Substitutions in a nanobody against a helix-turn-helix regulator

The target is a helix-turn-helix transcriptional regulator from Enterobacteriaceae: MDSYKIAYLLSRIHEIEPLVYSLSVSTDITFTEKIKKIIESDLSRNWKLMDLRDILHMSEVSIRKKLEKENNNFNALVLDIRMHHAAKMITSTEKHINSIAYDVGYTSTSYFIRNFKSYFGITPKQFSLKVKRNN

The starting binder is a nanobody of 119 residues: ELQLVESGGGLVQAGGSLTVSCAASGFTLSTGNSGWSRQAPGKERELVAAIFWDGLTLYADTVKGRFTISRDNAKNTLYLQMNSLKPEDTAMYYCAKYVARGNTAVQYWGQGTQVTVSG

A model of the two together, with the target as the first chain:
Amino acid sequence: MDSYKIAYLLSRIHEIEPLVYSLSVSTDITFTEKIKKIIESDLSRNWKLMDLRDILHMSEVSIRKKLEKENNNFNALVLDIRMHHAAKMITSTEKHINSIAYDVGYTSTSYFIRNFKSYFGITPKQFSLKVKRNN
Amino acid sequence: ELQLVESGGGLVQAGGSLTVSCAASGFTLSTGNSGWSRQAPGKERELVAAIFWDGLTLYADTVKGRFTISRDNAKNTLYLQMNSLKPEDTAMYYCAKYVARGNTAVQYWGQGTQVTVSG
């Protein structure tokens, strides 16, 4: 790889995910933001810390410590991302709740509903009726 | 350690305005999701407003158009500007951050700040 200039690889960006390009210039973003971009690139995946280990070529301990320095942790970050995208889908689409649950990485609609209610204080159905985006 | 300290509550006349704030420490507001909830005596806690890391804001129908949530990232402080207050807005106001415990959400709240609307 180092026999090829990073600039040459970046010029072929249509063959490289935006995430890989973002990591190669990552001095401008936080580690938390790098992890968010990775998770958002495949939102429906059941993300585990070992997946990040394999993608980033970092130990799970190193990943955990870098997030801790930014006052974060993996499970909280995944939850925040899932709930953020679920809320956006509920307020901007006509998708059924079970489809939204699967799109944000849940295999159980009932588990999604419980987590959503715990996070927002109301069920996804109540949310769709009672909460509006500020356009 | 995580800390959320709400302040700015008080007694206000109906139709008046009040701003409550929440100083956060031990985590960064701009990289996560946070919000305001409230609880009136004898009632369940309810969502009032939320702000996400990308600046998306959400409001309960009962407060939309009257309340504005905002965040000062430099001060790591969350605000709720409340206008056109009604007696029904009387409640303890909490700022909240979600903390994962296993695969479930657990809300972390401060002590709250009392808002009382008379008239």

Residues are numbered sequentially along each chain, not by an antibody scheme. All structures and outcomes here are computed, so experiments might show something different.

The site has a helical part and an extended part. On the target's helices, binder Trp53 of CDR2 lies against Lys36, Asp80, Ile81 and His84, while binder Phe52 meets His84, Ala87 and Phe120. Binder Asp54 pairs with target Lys88, and residues from CDR1 and CDR3 gather around target Tyr119. The extended part is the target's C-terminal stretch from Lys130 to Asn134, whose backbone hydrogen-bonds to that of binder Thr57, Tyr59 and Asp61. Each mutant is made from, and compared with, the best design so far, called the working design.

The first mutant combines G26N, T57Q and Y98M, and predicted binding moves in neither direction. In CDR1, Asn26 gives up a faint contact with target Asn71. In CDR2, Gln57 keeps the backbone bond to target Asn134 and adds a side-chain hydrogen bond to it. In CDR3, Met98 rests against target Tyr119 as the tyrosine did. These substitutions may each be harmless or may offset one another. The starting sequence remains the working design.

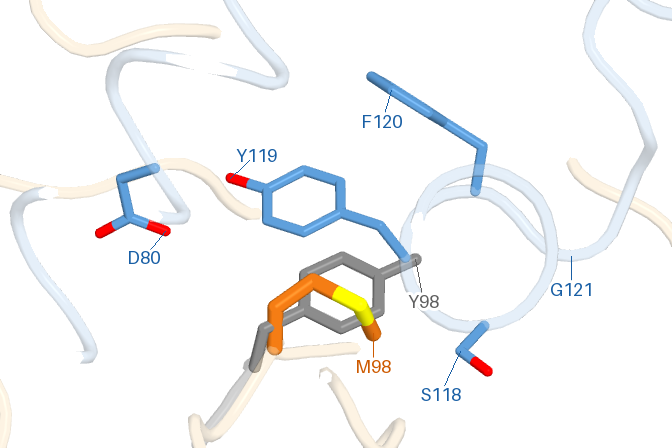
Y98M is shown near target Asp80, Ser118, Tyr119 and Phe120, with the old side chain gray, the new one orange and target residues blue. Dashes in these pictures mark polar contacts in a single prediction; the description keeps to bonds found in a majority of the models.

What F27E, Y59W and G102L produce together is far weaker predicted binding. Binder Phe27 and Gly102 only graze target Asn71 and Asn75, respectively, whereas binder Tyr59 pairs its backbone with target Lys132 and leans on Asn134. The mutant cannot be placed reliably on the target, so the effects of the new charge, the larger ring and the lost glycine cannot be separated. None is kept.

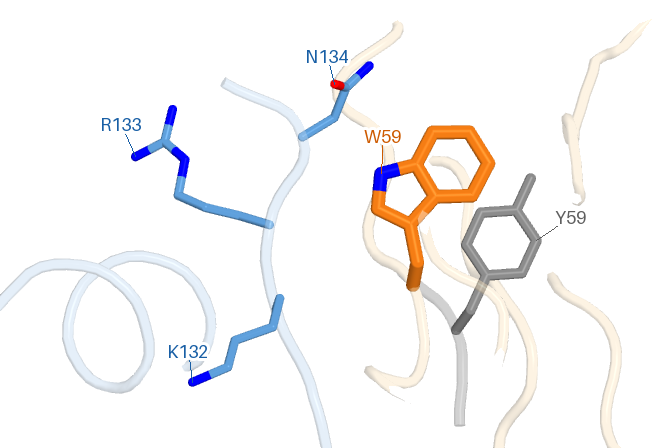
Y59W is shown beside target Lys132, Arg133 and Asn134.

The binder carrying L56I, L58K and Y98R falls far short of the working design in predicted binding. Originally, binder Leu56 touches target Lys88 and Arg133, binder Leu58 sits among target Thr91, Phe127, Val131 and Arg133, and binder Tyr98 meets target Tyr119. No dependable complex emerges for the mutant. Putting positive charges into packing positions, with one next to a target arginine, is a plausible cause, though no single substitution can be blamed.

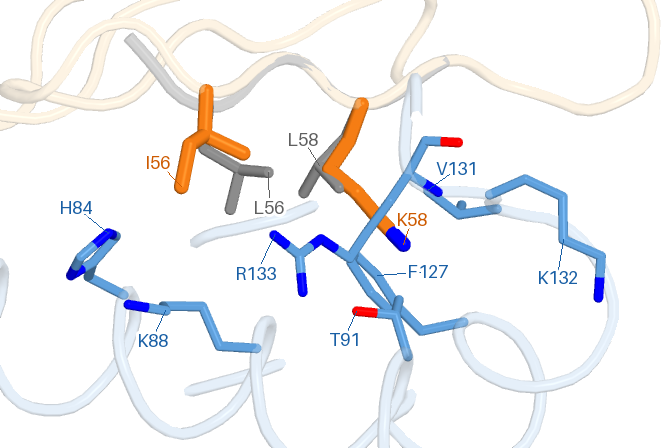
L58K and L56I are overlaid on the earlier design's pose, near target Lys88, Thr91, Phe127, Val131 and Arg133.

Calculations indicate that F27W with V106I disfavors complex formation. Both positions are peripheral: Phe27 in CDR1 brushes target Asn71, and Val106 in CDR3 brushes target Ser118. Both substitutions add bulk, but the mutant's placement is uncertain and such light contacts do not explain the loss.

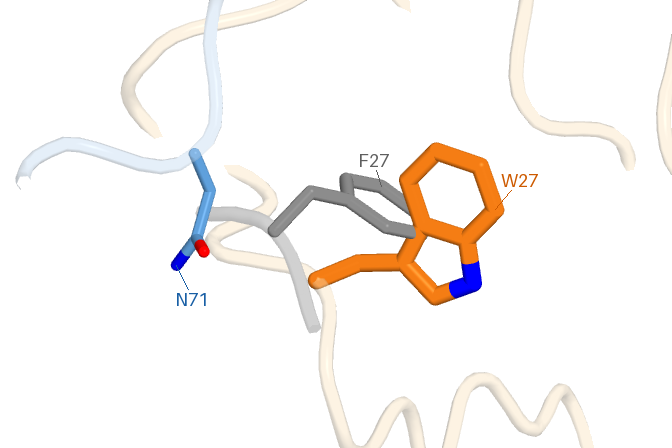
F27W is shown with target Asn71.

As a result of A105Y, much predicted affinity is lost. Ala105 in CDR3 fits against Ser118 and Tyr119 on a target helix, and with tyrosine there the binder finds no convincing position. An alanine lying close against a helix often has room for little more than its methyl group, so crowding is a reasonable inference.

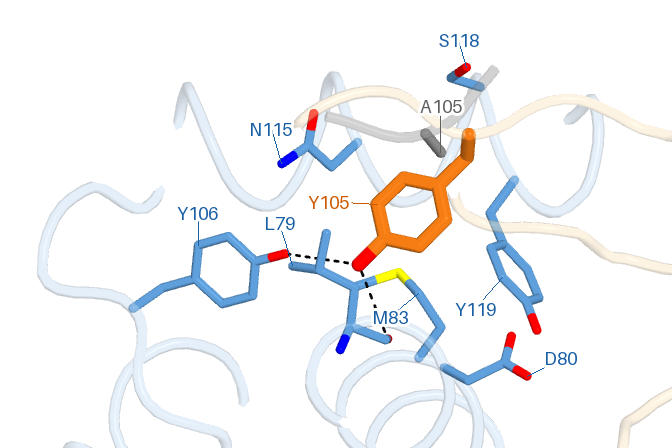
A105Y is shown among target Leu79, Asp80, Met83, Asn115, Ser118 and Tyr119.

For A105F, the direction of predicted binding is steeply downward. Again no trustworthy arrangement replaces the alanine's fit against target Ser118 and Tyr119. Phenylalanine is tyrosine without the hydroxyl, so the two mutants together point to the bulk of the ring as the likely problem. The binder keeps Ala105.

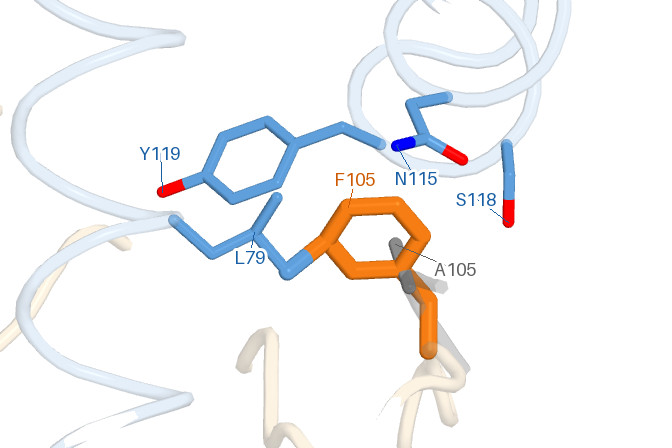
A105F is shown near target Leu79, Asn115, Ser118 and Tyr119.

What L56F produces is tighter predicted binding. Leu56 in CDR2 lies against target Lys88 and Arg133, while Phe56 in this model keeps only the Lys88 contact. A flat ring may cover the hydrocarbon portion of that lysine better than leucine does, although the contacts alone do not account for the gain. L56F enters the working design.

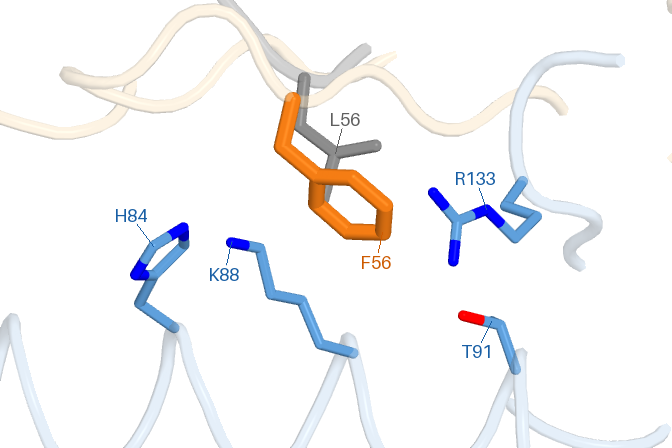
L56F is shown with target His84, Lys88, Thr91 and Arg133.

With L58I, Y59L and T104I added, the binder outperforms the working design in predicted binding. Binder Ile58 retains leucine's contacts with target Phe127 and Val131 but leaves Thr91. Binder Tyr59 has only a loose hold on the target in the L56F model, whereas Leu59 restores the backbone bond to target Lys132 and the packing against Asn134. In CDR3, position 104 stays marginal, passing from near target Leu79 to near Tyr111 and Asn115.

Elsewhere, target Asn134 gains a hydrogen bond from binder Thr57 and loses its packing with binder Lys64. Better seating along the target's C-terminal strand may underlie the improvement, but the credit belongs to the group, and all three substitutions are carried forward.

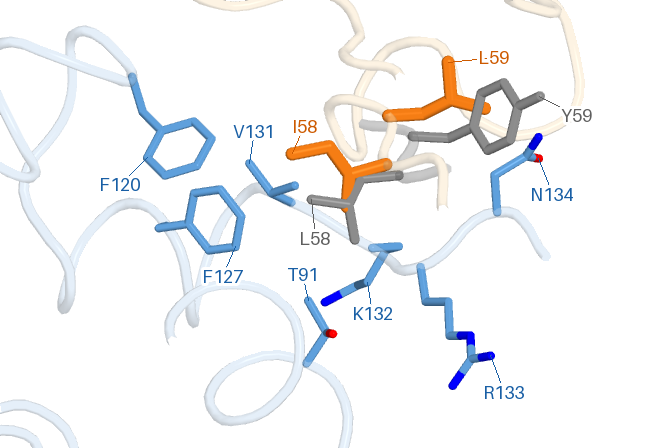
L58I and Y59L are shown with target Thr91, Phe127 and Val131 through Asn134.

According to the calculations, T57S favors complex formation. This CDR2 residue hydrogen-bonds to target Asn134 and Asn135 through both backbone and side chain, and serine preserves the whole pattern. The contacts therefore leave the gain unexplained, though shedding threonine's methyl group might let the hydroxyl settle more comfortably. Ser57 joins the working design.

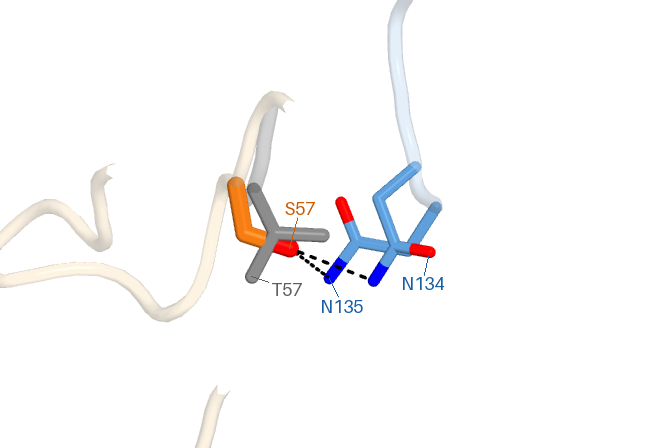
T57S is shown beside target Asn134 and Asn135.

D54Y results in a large loss of predicted affinity. Asp54 in CDR2 forms a hydrogen bond with target His84 and a salt bridge with Lys88, and the mutant has no well-defined bound position. Tyrosine removes the negative charge and needs much more room, either of which could upset a spot that appears suited to a short carboxylate. The aspartate stays.

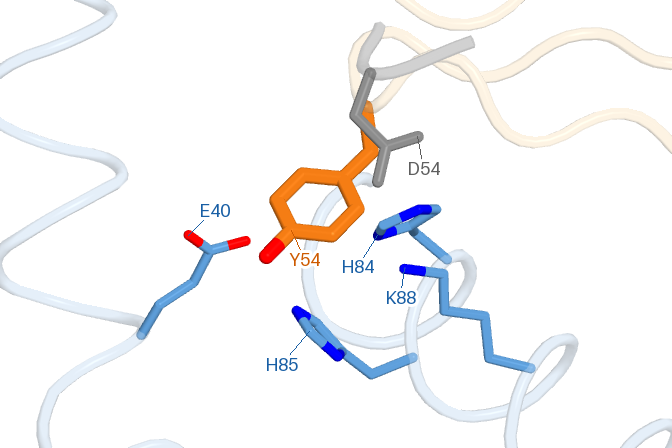
D54Y is overlaid on the earlier design's pose, near target Glu40, His84, His85 and Lys88.

For V99G with Q107N, both in CDR3, predicted binding moves upward. Binder Gln107 hydrogen-bonds to the backbone of target Tyr119, and the shorter Asn107 engages the backbone of Ser118 as well. Binder position 99 remains at the fringe, skimming target Leu79 and now Tyr119, while binder Ala105 loses a contact with Leu79. The shorter amide may suit this stretch of backbone, or glycine may let the loop adjust. Neither is tested alone, and both pass into the working design.

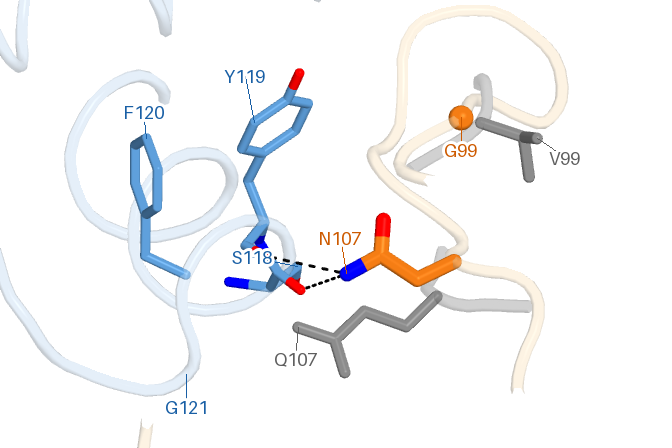
Q107N and V99G are shown with target Ser118, Tyr119, Phe120 and Gly121.

What N33T and I58T yield is weaker predicted binding. Asn33 in CDR1 links the backbone of target Asp80 to target Tyr119 through hydrogen bonds, but Thr33 scarcely reaches Tyr119. Binder Thr58 keeps isoleucine's contact with target Val131 and loses Phe127. Farther off, the backbone of binder Asn103 lets go of target Tyr111 and Asn115. Each threonine seems too short for the job it inherits, so either could contribute, and both are dropped.

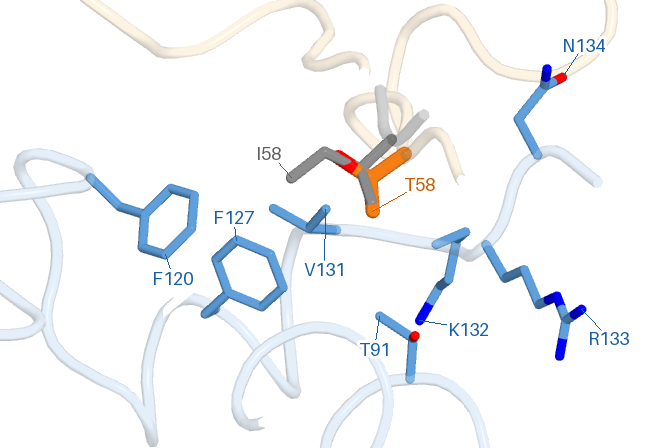
I58T is shown near target Thr91, Phe120, Phe127 and Val131.

Carrying Y98M alone, the binder is predicted to underperform the working design by a wide margin. Binder Tyr98 rests against target Tyr119, whereas Met98 makes no lasting contact and the nanobody sits differently on the target. In the first mutant, the same methionine holds on to Tyr119 with no net penalty. Its effect therefore appears to depend on the surrounding sequence, and tolerance in one background need not transfer to another.

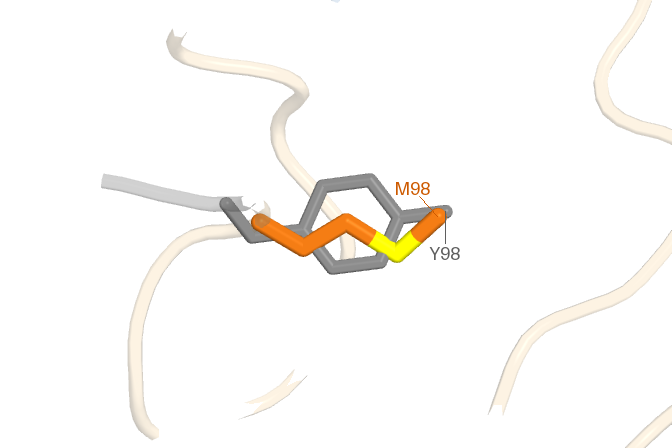
Y98M is shown with the old binder laid onto the new pose, where no target residue is near enough to draw.

The calculations have F56Y disfavoring the complex. In the current working design, binder Phe56 lies against target Ala87, Lys88 and Arg133. Tyr56 keeps Lys88 and Arg133, loses Ala87 and gains a hydrogen bond to target Thr91. A hydroxyl must shed water to enter an interface, and the new bond may not repay that cost along with the altered packing. Phe56 is retained.

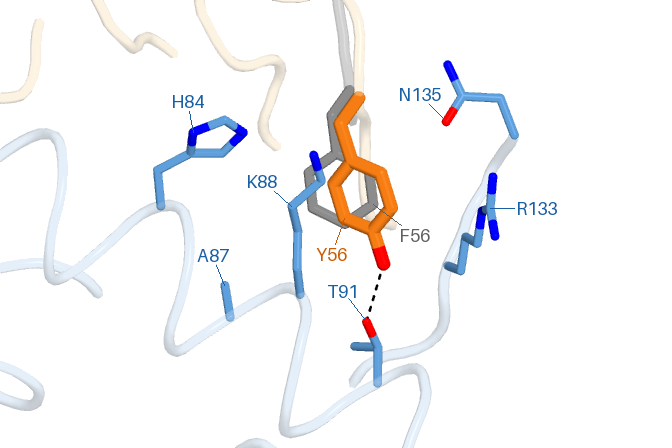
F56Y is shown among target Ala87, Lys88, Thr91 and Arg133.

As a result of I58E and Y98I, predicted affinity drops sharply. Binder Ile58 normally covers target Phe127 and Val131, a nonpolar surface that offers little to a carboxylate, and Y98I removes the ring that meets target Tyr119. Either change could be damaging, but they arrive together and the modelled complex is too uncertain to tell them apart.

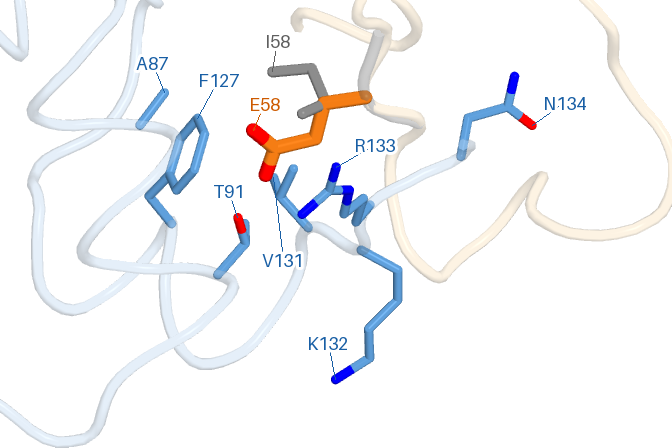
I58E is overlaid on the earlier design's pose, near target Thr91, Phe127, Val131 and Arg133.

For L59Q, predicted binding stays about level. Like leucine, binder Gln59 pairs its backbone with target Lys132 and lies against Asn134. It adds a hydrogen bond to Asn134, while binder Ser57 loses one to target Asn135. The exchange may simply balance out, and the working design keeps Leu59.

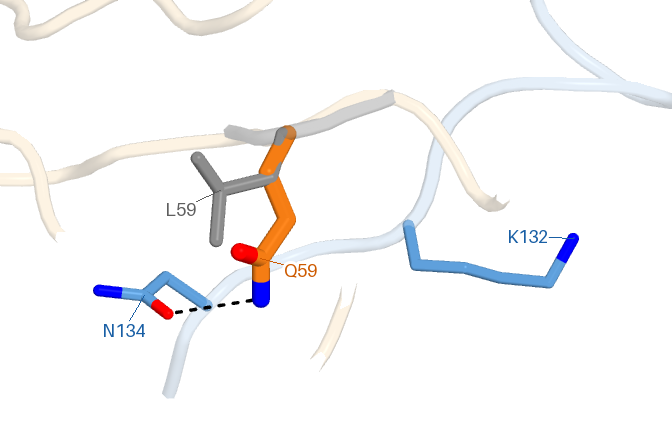
L59Q is shown beside target Lys132 and Asn134.

What Y98D produces is much weaker predicted binding. Binder Asp98 hardly reaches target Tyr119, the tyrosine's packing partner. Binder Asn33 also loses its bond to target Asp80, binder Ala100 leaves target Ala76, and binder Asn103 loses its bond to target Tyr111, although binder Phe56 gains a contact with target His84. These scattered losses suggest that, in this design, Tyr98 helps hold CDR1 and CDR3 against the helices. The substitution is not kept.

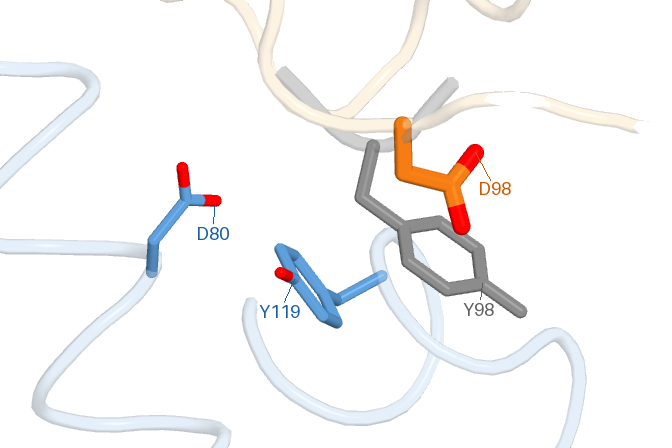
Y98D is shown with target Asp80 and Tyr119.

The best design overall carries L56F, T57S, L58I, Y59L, V99G, T104I and Q107N. It is predicted to bind far better than the starting nanobody, and its interface is modelled with confidence. Its sequence is: ELQLVESGGGLVQAGGSLTVSCAASGFTLSTGNSGWSRQAPGKERELVAAIFWDGFSILADTVKGRFTISRDNAKNTLYLQMNSLKPEDTAMYYCAKYGARGNIAVNYWGQGTQVTVSG

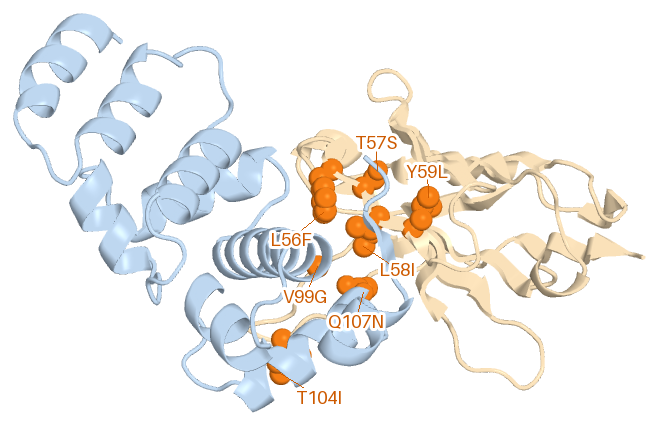
The final complex is shown with the target pale blue, the binder pale orange and the side chains that differ from the start as orange spheres.

Against this target, the predictions favor a CDR2 that spans the helices and the C-terminal strand. Binder Phe52 and Trp53 pack around target His84 in both the starting and final designs, though neither is varied. Beside them, the preferred residues are a short acidic Asp54 facing target His84 and Lys88, a Phe56 ring without a hydroxyl, a small polar Ser57 at target Asn134 and Asn135, and probably a hydrophobic residue at 58 long enough to reach target Phe127. Binder position 59 pairs with the strand through its backbone and accepts leucine or glutamine.

Around target Tyr119, the predictions favor tyrosine at binder position 98 and a small side chain at 105. Binder Asn33 and the pair of Gly99 and Asn107 are also supported, but only by combined substitutions. The changes to avoid are aromatic rings at 105, tyrosine at 54 or 56, replacement of Tyr98 in the final background and, less certainly, charged or short polar side chains at 58.